User: The target is a DUF2789 domain-containing protein from Moraxella.

Target sequence: MLGDVEYTINELFAQLGLDDSDEAIEQFIKTHQLPGDVMLNQADFWNEKQKAFLNEEWRRDAVWSLVIDDLNERLHKEAM

Starting antibody Fv, numbered sequentially along each chain: VH: QITLKESGPTLVKPTQTLTLTCTVSGFSLTDYRLHWIRQPPGKALEWLGVIRLKDRKSYNAAFMSRLTITKDNSKNQVVLTMNNMDPVDTATYYCARSERDDPNIIYWGQGTLVTVSS VL: DIQMTQSPSSLSASVGDRVTITCKASQDITKYVAWYQQKPGKAPKLLIYDASNRHTGVPDRFSGSGYGTDFTFTISSLQPEDIATYFCQQNFNQQLTFGQGTKLEIK

Co-folded model of the target and the binder:
């Protein structure tokens, strides 16, 4: 399949305009844990552009959806 | 032409496992999300789950402990397995598909009624 | 998950009447509501998506509006063939949720 490229979590953070180093990502995940009933796209810490990107990519099951799933899972590690 | 057709048992006893198969034609399963949705007689539609891009799965939390959705691309089939059936699970079961980048559901199978009783 | 509360649960109206059905989401879902029509013994049919867009082939007497949490579905002039149950559905996230349905009858 042409264009079957999987994005990394580092690339997702860069796309969101965030520090994309491994250390920054681990710190973000540690400090932004979500309750089990709050999905990633419902979180209040996203700005409007970040939320719009996450919503559209996730609900459309677009090319970024797999790494967004991974981030959502990591943001719920303490609730699981 | 895009078609979806549900098949499987119409009668299941309590505690048994239900296995339903959705056979598709007119499109490639690798490129589209497929949903399972059920409707108890005279009641609301109830989304059960979806098999997504790269075979990722999302399940309704109320059912996730007893649901499995798998697919076999070579047979054009998506399979729903639901453990520990109960009379309240009596419903018409639908498989359904959206367009690739549009989560709105356009293509539905005809549905299959599954009755759970002794 | 996001709950969709639909009202009324049933409705009787005369041919030619304007019919309004509402749906309330438990959280802000922006425009991401769809409306489905289901005739007895049939699978649902998409009428409206993204709150206000008619799906291809849907008559212009069907319309929708709303943003955020409050959504409205309208039939401007009820026809006999519009007897059905109508469902709202959110697709803001990967946990699709249907409203309870509104059974529409002709009196």
């Amino acid at each position: 399949m042409l264009g079957d490229v999987e994005y990394t979590i580092n690339e997702l953070f860069a796309q969101l305009g965030l520090d994309d180093s491994d250390e920054a990502i681990e710190q973000f995940i540690k400090t932004h844990q979500l309750p089990g009933d709050v999905m990633l796209n419902q979180a209040d810490f996203w700005n409007e552009k970040q939320k719009a990107f996450l919503n559209e990519e996730w609900r459309r099951d677009a090319v970024w959806s797999l790494v967004i799933d991974d981030l959502n899972e990591r943001l719920h590690k303490e609730a699981m | 032409q895009i078609t979806l057709k549900e098949s499987g048992p119409t009668l299941v006893k309590p505690t048994q496992t239900l296995t339903l198969t959705c056979t598709v034609s007119g499109f490639s399963l690798t490129d589209y999300r497929l949903h399972w949705i059920r409707q108890p007689p005279g009641k609301a539609l109830e989304w059960l789950g979806v098999i997504r891009l790269k075979d990722r799965k999302s399940y309704n939390a109320a059912f996730m402990s007893r649901l499995t959705i798998t697919k076999d691309n070579s047979k054009n089939q998506v399979v729903l397995t639901m453990n520990n059936m109960d009379p309240v699970d009596t419903a018409t079961y639908y498989c359904a598909r959206s367009e690739r980048d549009d989560p709105n559901i356009i293509y539905w199978g005809q549905g299959t009624l599954v009755t759970v009783s002794s | 998950d996001i709950q969709m509360t639909q009202s009324p649960s049933s409705l009787s109206a005369s041919v030619g009447d304007r019919v309004t059905i509402t749906c309330k989401a438990s959280q802000d879902i922006t425009k991401y509501v769809a409306w489905y029509q289901q005739k007895p013994g049939k699978a649902p049919k998409l009428l409206i998506y993204d709150a206000s867009n008619r799906h291809t082939g849907v008559p212009d007497r069907f319309s929708g509006s709303g943003y955020g949490t409050d959504f409205t579905f309208t039939i401007s002039s009820l026809q006999p063939e519009d007897i059905a149950t109508y469902f709202c559905q959110q697709n803001f996230n990967q946990q699709l949720t249907f409203g309870q349905g509104t059974k529409l009858e002709i009196k």

All structures and binding effects here are computed predictions, not measurements.

Does VL Q94→V improve complementarity at the interface?

Expert: No, predicted binding is about the same. The glutamine rests against target W58 and hydrogen-bonds to its backbone, whereas valine only grazes target M39. VL D50 also loses its salt bridge to target R59. The contacts don't explain why these losses cost so little. The parent sequence keeps glutamine.

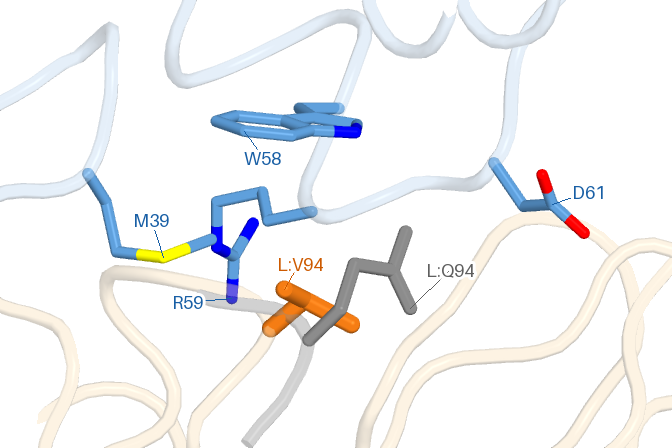
VL Q94→V, with the old side chain gray, the new one orange, and target M39, W58 and R59 blue. The close-ups each come from a single predicted structure, whose polar contacts are dashed; the discussion ignores those that don't recur across predictions.

User: Is VH D31→I/R52→L harmful or helpful to the complex?

Expert: Harmful, by prediction, so neither edit is kept. VH D31 only brushes target M1, but VH R52 forms salt bridges with target D61 and D69. Leucine cannot pair with those carboxylates, a likely cause, though the variant has no reliable modelled structure to check.

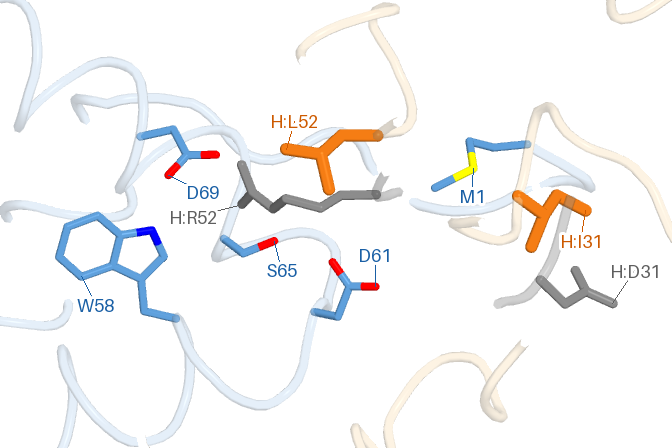
VH D31→I/R52→L with target M1, D61 and D69.

User: Does VH S58→Y reduce affinity for the target?

Expert: No, predicted affinity rises greatly. Serine makes no lasting contact, while tyrosine lies against target M39, W58 and D69 and hydrogen-bonds to that aspartate. Its ring probably covers a hydrophobic patch that serine cannot reach. The binder also shifts, adding a salt bridge from VH R33 to target D61 and hydrogen bonds from VL CDR3 to target N41 and Q42. This variant becomes the parent sequence.

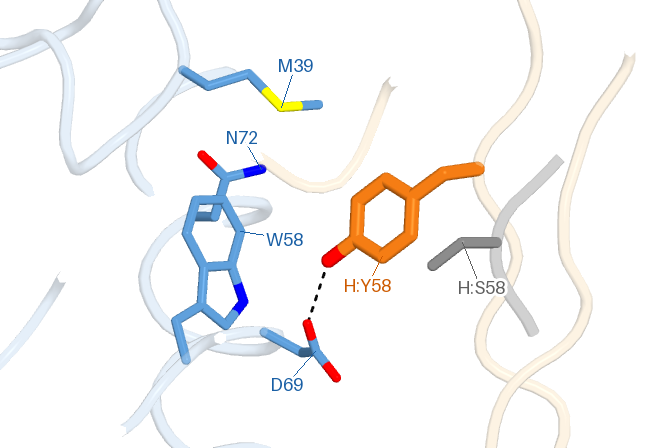
VH S58→Y with target M39, W58 and D69.

User: Does VH R52→K/Y58→G with VL N91→D/Q94→E improve the fit?

Expert: No, predicted binding worsens sharply, and the edits are dropped. Glycine forfeits all the tyrosine's contacts. VH K52 still pairs with target D69 but loses arginine's hydrogen bond to the target R60 backbone, and VL E94 loses the one to target W58. VL D91 gains a salt bridge with target R59, apparently too little to compensate.

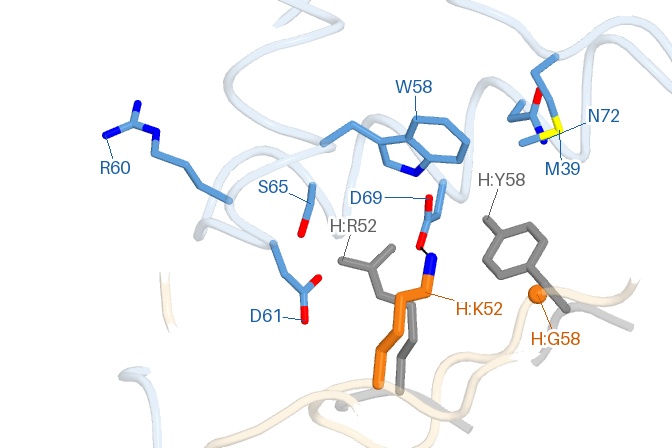
VH R52→K/Y58→G with target M39, W58, R60 and D69.

User: Does VH R33→M/Y58→G/D101→G with VL N93→E help or harm the complex?

Expert: It is predicted to do great harm, so the parent sequence stays. No dependable binding arrangement emerges. Besides the tyrosine, the edits remove the VH R33 charge that pairs with target D61, the VH D101 side chain beside target R60, and the VL N93 amide near target Q42. Any relief of repulsion between VH D101 and target D61 seems outweighed.

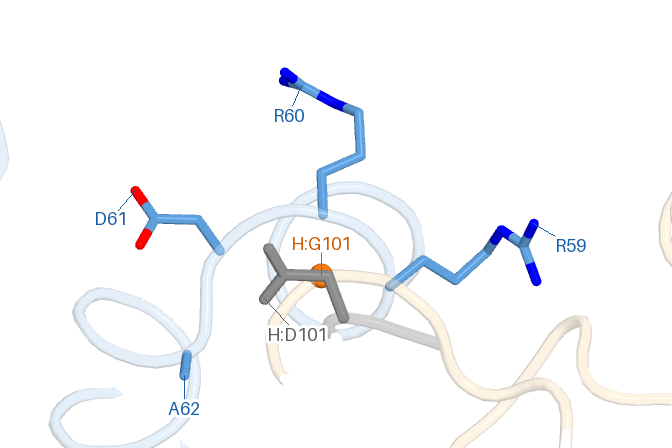
VH D101→G with target R59, R60 and D61.

User: Does VH Y58→S/R100→K lower affinity?

Expert: Yes, computed affinity falls steeply, and the variant is set aside. Serine gives up the contacts with target M39, W58 and D69, and VH R33 loses its salt bridge. VH R100 only skims target D61 and lysine makes no stable contact, so the missing ring is the likelier cause.

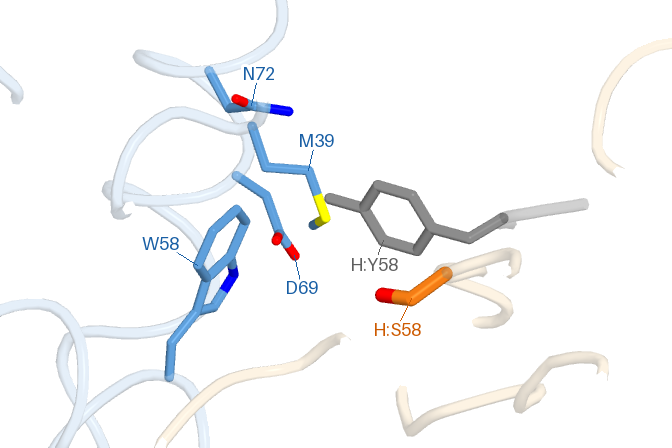
VH Y58→S with target M39, W58 and D69.

User: Does VH P103→G with VL Q95→R improve complementarity?

Expert: Yes, predicted binding improves, and both edits join the parent sequence. Proline leans on target R59 but has no backbone NH. Glycine has one, along with more flexibility, and forms a main-chain hydrogen bond with that residue. The backbones of VH R100 and D102 also gain bonds to target D61 and R59, respectively. VL R95 keeps glutamine's contact with target M39 and reaches the target G36 backbone with a hydrogen bond. Either edit could account for the gain.

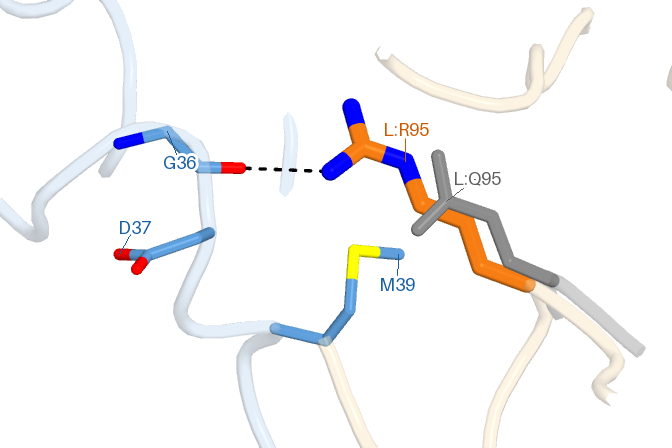
VL Q95→R with target G36, D37 and M39.

User: Is VH K54→A/R100→P with VL T30→V/F92→I harmful or helpful?

Expert: Helpful in the predictions, and all four are carried forward. VH P100 retains the main-chain bond with target D61 and may stiffen the loop in a suitable shape. VH A54 gives up a salt bridge to target E6, while VL V30, like threonine, hardly meets target N55. VL I92 touches less of the target than phenylalanine but keeps its backbone bond to target N41. Nearby, target E56 gains a salt bridge with VL K31 and packing from VL Y32. No single edit can be credited.

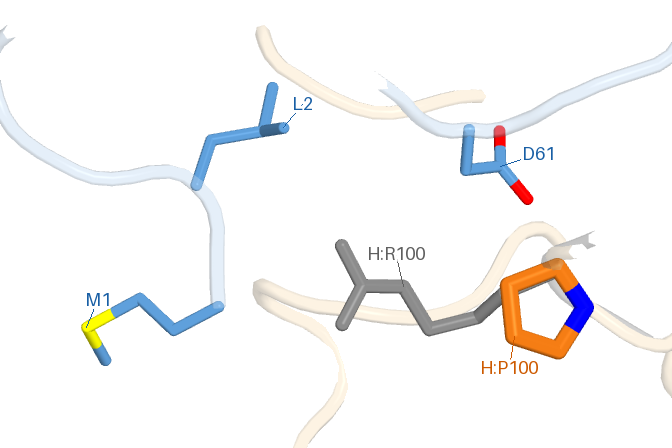
VH R100→P with target M1, L2 and D61.

User: Does VH R33→Y with VL D50→E weaken affinity?

Expert: Yes, predicted affinity drops greatly, so both are discarded. VL E50 preserves the salt bridge to target R59. Tyrosine, however, sits loosely where VH R33 pairs with target D61 and bonds to the target R59 backbone. VH R52 also loses its bridge to target D61, suggesting that positive charge around this aspartate matters.

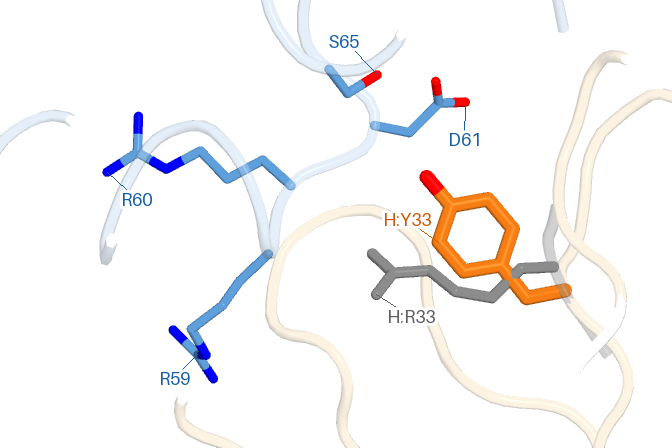
VH R33→Y with target R59, R60, D61 and S65.

User: Does VH D31→V/R52→N/P100→R with VL Q94→E make a better interface?

Expert: No, modelled binding is far worse, with no trustworthy placement of the binder, and the parent sequence stands. Short, neutral asparagine is unlikely to span target D61 and D69 as VH R52 does. Glutamate also cannot donate the hydrogen bond that VL Q94 gives the target W58 backbone. The four effects cannot be separated.

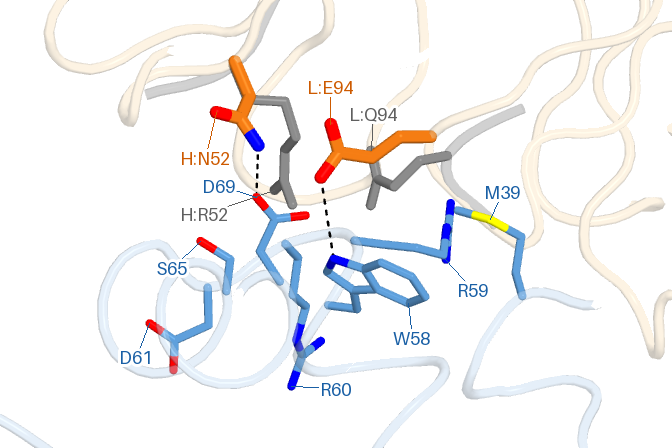
VH R52→N and VL Q94→E with target W58, R60, D61 and D69.

User: Is VH T30→Q/D101→Y with VL Y32→H/R95→S good or bad for the complex?

Expert: Very bad, as predicted here, so none is retained. Both VH positions have little or no target contact before or after, which points toward the VL edits. VL Y32 covers target N55, E56 and R59 and hydrogen-bonds to the glutamate, whereas the smaller histidine engages only the arginine. VL S95 still touches target M39 but loses the bond to target G36.

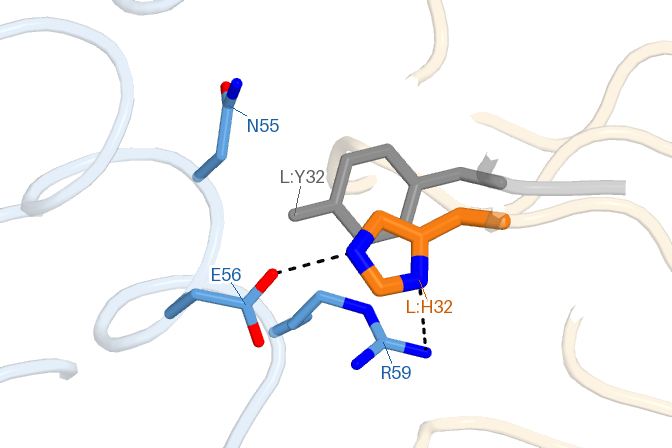
VL Y32→H with target N55, E56 and R59.

User: Does VL D50→A/I92→H reduce affinity?

Expert: Yes, affinity is expected to decrease, and the parent sequence is unchanged. Alanine removes the salt bridge to target R59. Histidine keeps the backbone bond to target N41 and trades packing against target N55 for a hydrogen bond, which may not offset the lost charge pair.

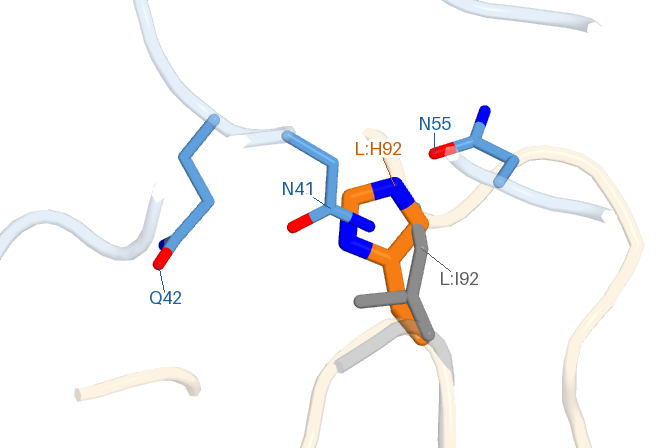
VL I92→H with target N41, Q42 and N55.

User: Does VH R33→K with VL Y32→F/N93→R/R95→A improve the match to the target?

Expert: No, predicted binding is much weaker, and the variant is dropped. VH K33 holds neither of arginine's contacts despite its charge, and VL F32 lacks the hydroxyl for bonding to target E56. The binder moves, with VL R93 pairing with target E11 and VL A95 leaving target G36 and M39. The new contacts seem a poor substitute for the old site.

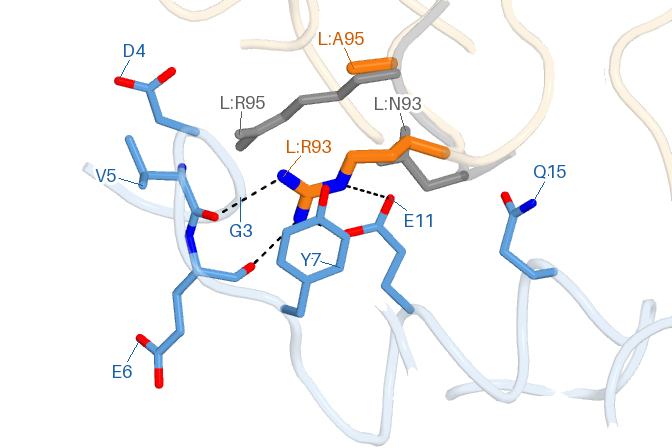
VL N93→R/R95→A with target V5, E6, Y7 and E11, the old binder overlaid on the new pose.

User: Is VH G103→K harmful or helpful?

Expert: Harmful, by computation, so glycine stays. Lysine lies against target R59, but the backbone hydrogen bonds from VH positions 102 and 103 to that residue disappear. Since lysine has a backbone NH, glycine's small size or flexibility is probably what lets the loop fit.

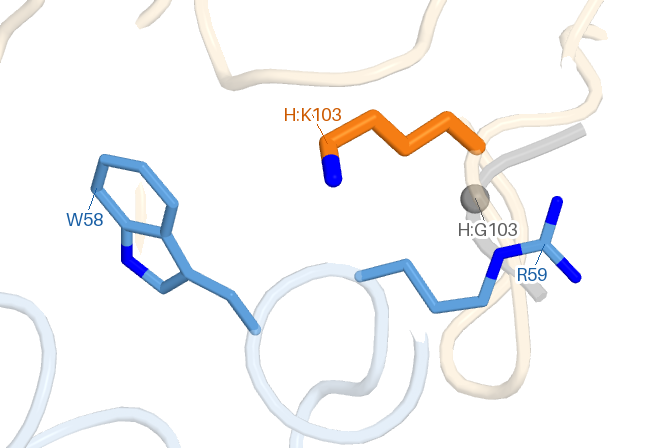
VH G103→K with target W58 and R59.

User: Does VH Y58→S alone reduce affinity?

Expert: Yes, predicted affinity falls sharply, so tyrosine stays. Serine loses the contacts with target M39, W58 and D69. Bonds from VH R52, R56 and P100 to target R60, E73 and D61, respectively, go too, suggesting that the ring also seats the surrounding loops.

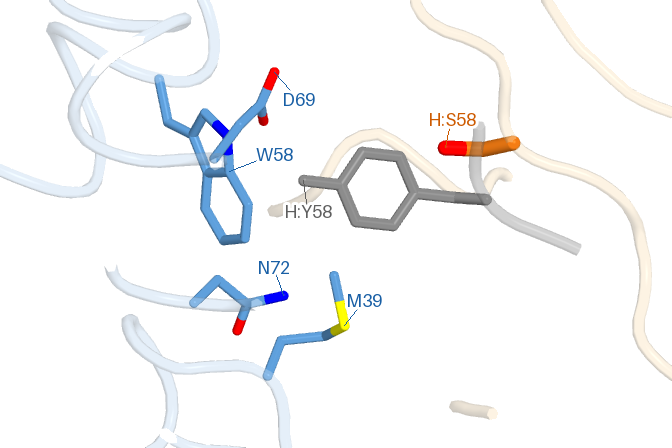
VH Y58→S with target M39, W58, D69 and N72.

User: Which design is best overall, and what does this target want?

Expert: The best carries VH K54→A/S58→Y/R100→P/P103→G and VL T30→V/F92→I/Q95→R. It is predicted to bind far better than the start, with a confidently modelled interface.

Final sequence: VH: QITLKESGPTLVKPTQTLTLTCTVSGFSLTDYRLHWIRQPPGKALEWLGVIRLADRKYYNAAFMSRLTITKDNSKNQVVLTMNNMDPVDTATYYCARSEPDDGNIIYWGQGTLVTVSS VL: DIQMTQSPSSLSASVGDRVTITCKASQDIVKYVAWYQQKPGKAPKLLIYDASNRHTGVPDRFSGSGYGTDFTFTISSLQPEDIATYFCQQNINQRLTFGQGTKLEIK

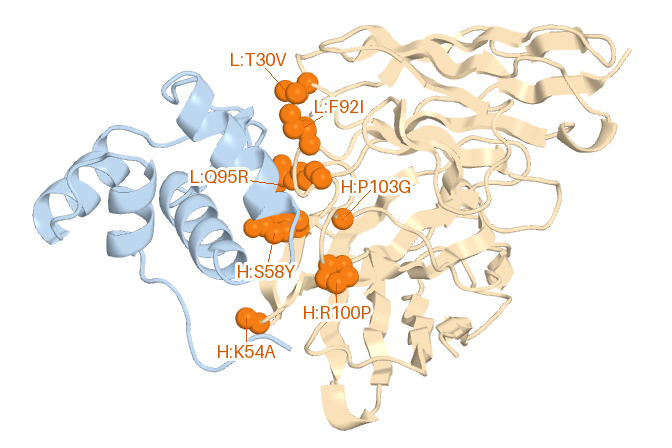
The final complex, target pale blue and binder pale orange, with side chains that differ from the start as orange spheres.

The predictions most clearly favor tyrosine at VH 58, against target M39, W58 and D69, and glycine at VH 103, allowing backbone bonds to target R59. Single edits support both.

Combined edits suggest keeping arginines at VH 33 and 52 for the acidic patch of target D61 and D69. They also point to tyrosine at VL 32 for target E56, an acid at VL 50 for target R59, and arginine at VL 95 for the target G36 backbone.

The predictions argue against shrinking VH 58, putting a long side chain at VH 103, or removing the charges that pair with target R59, D61 and D69, even in exchange for new contacts elsewhere.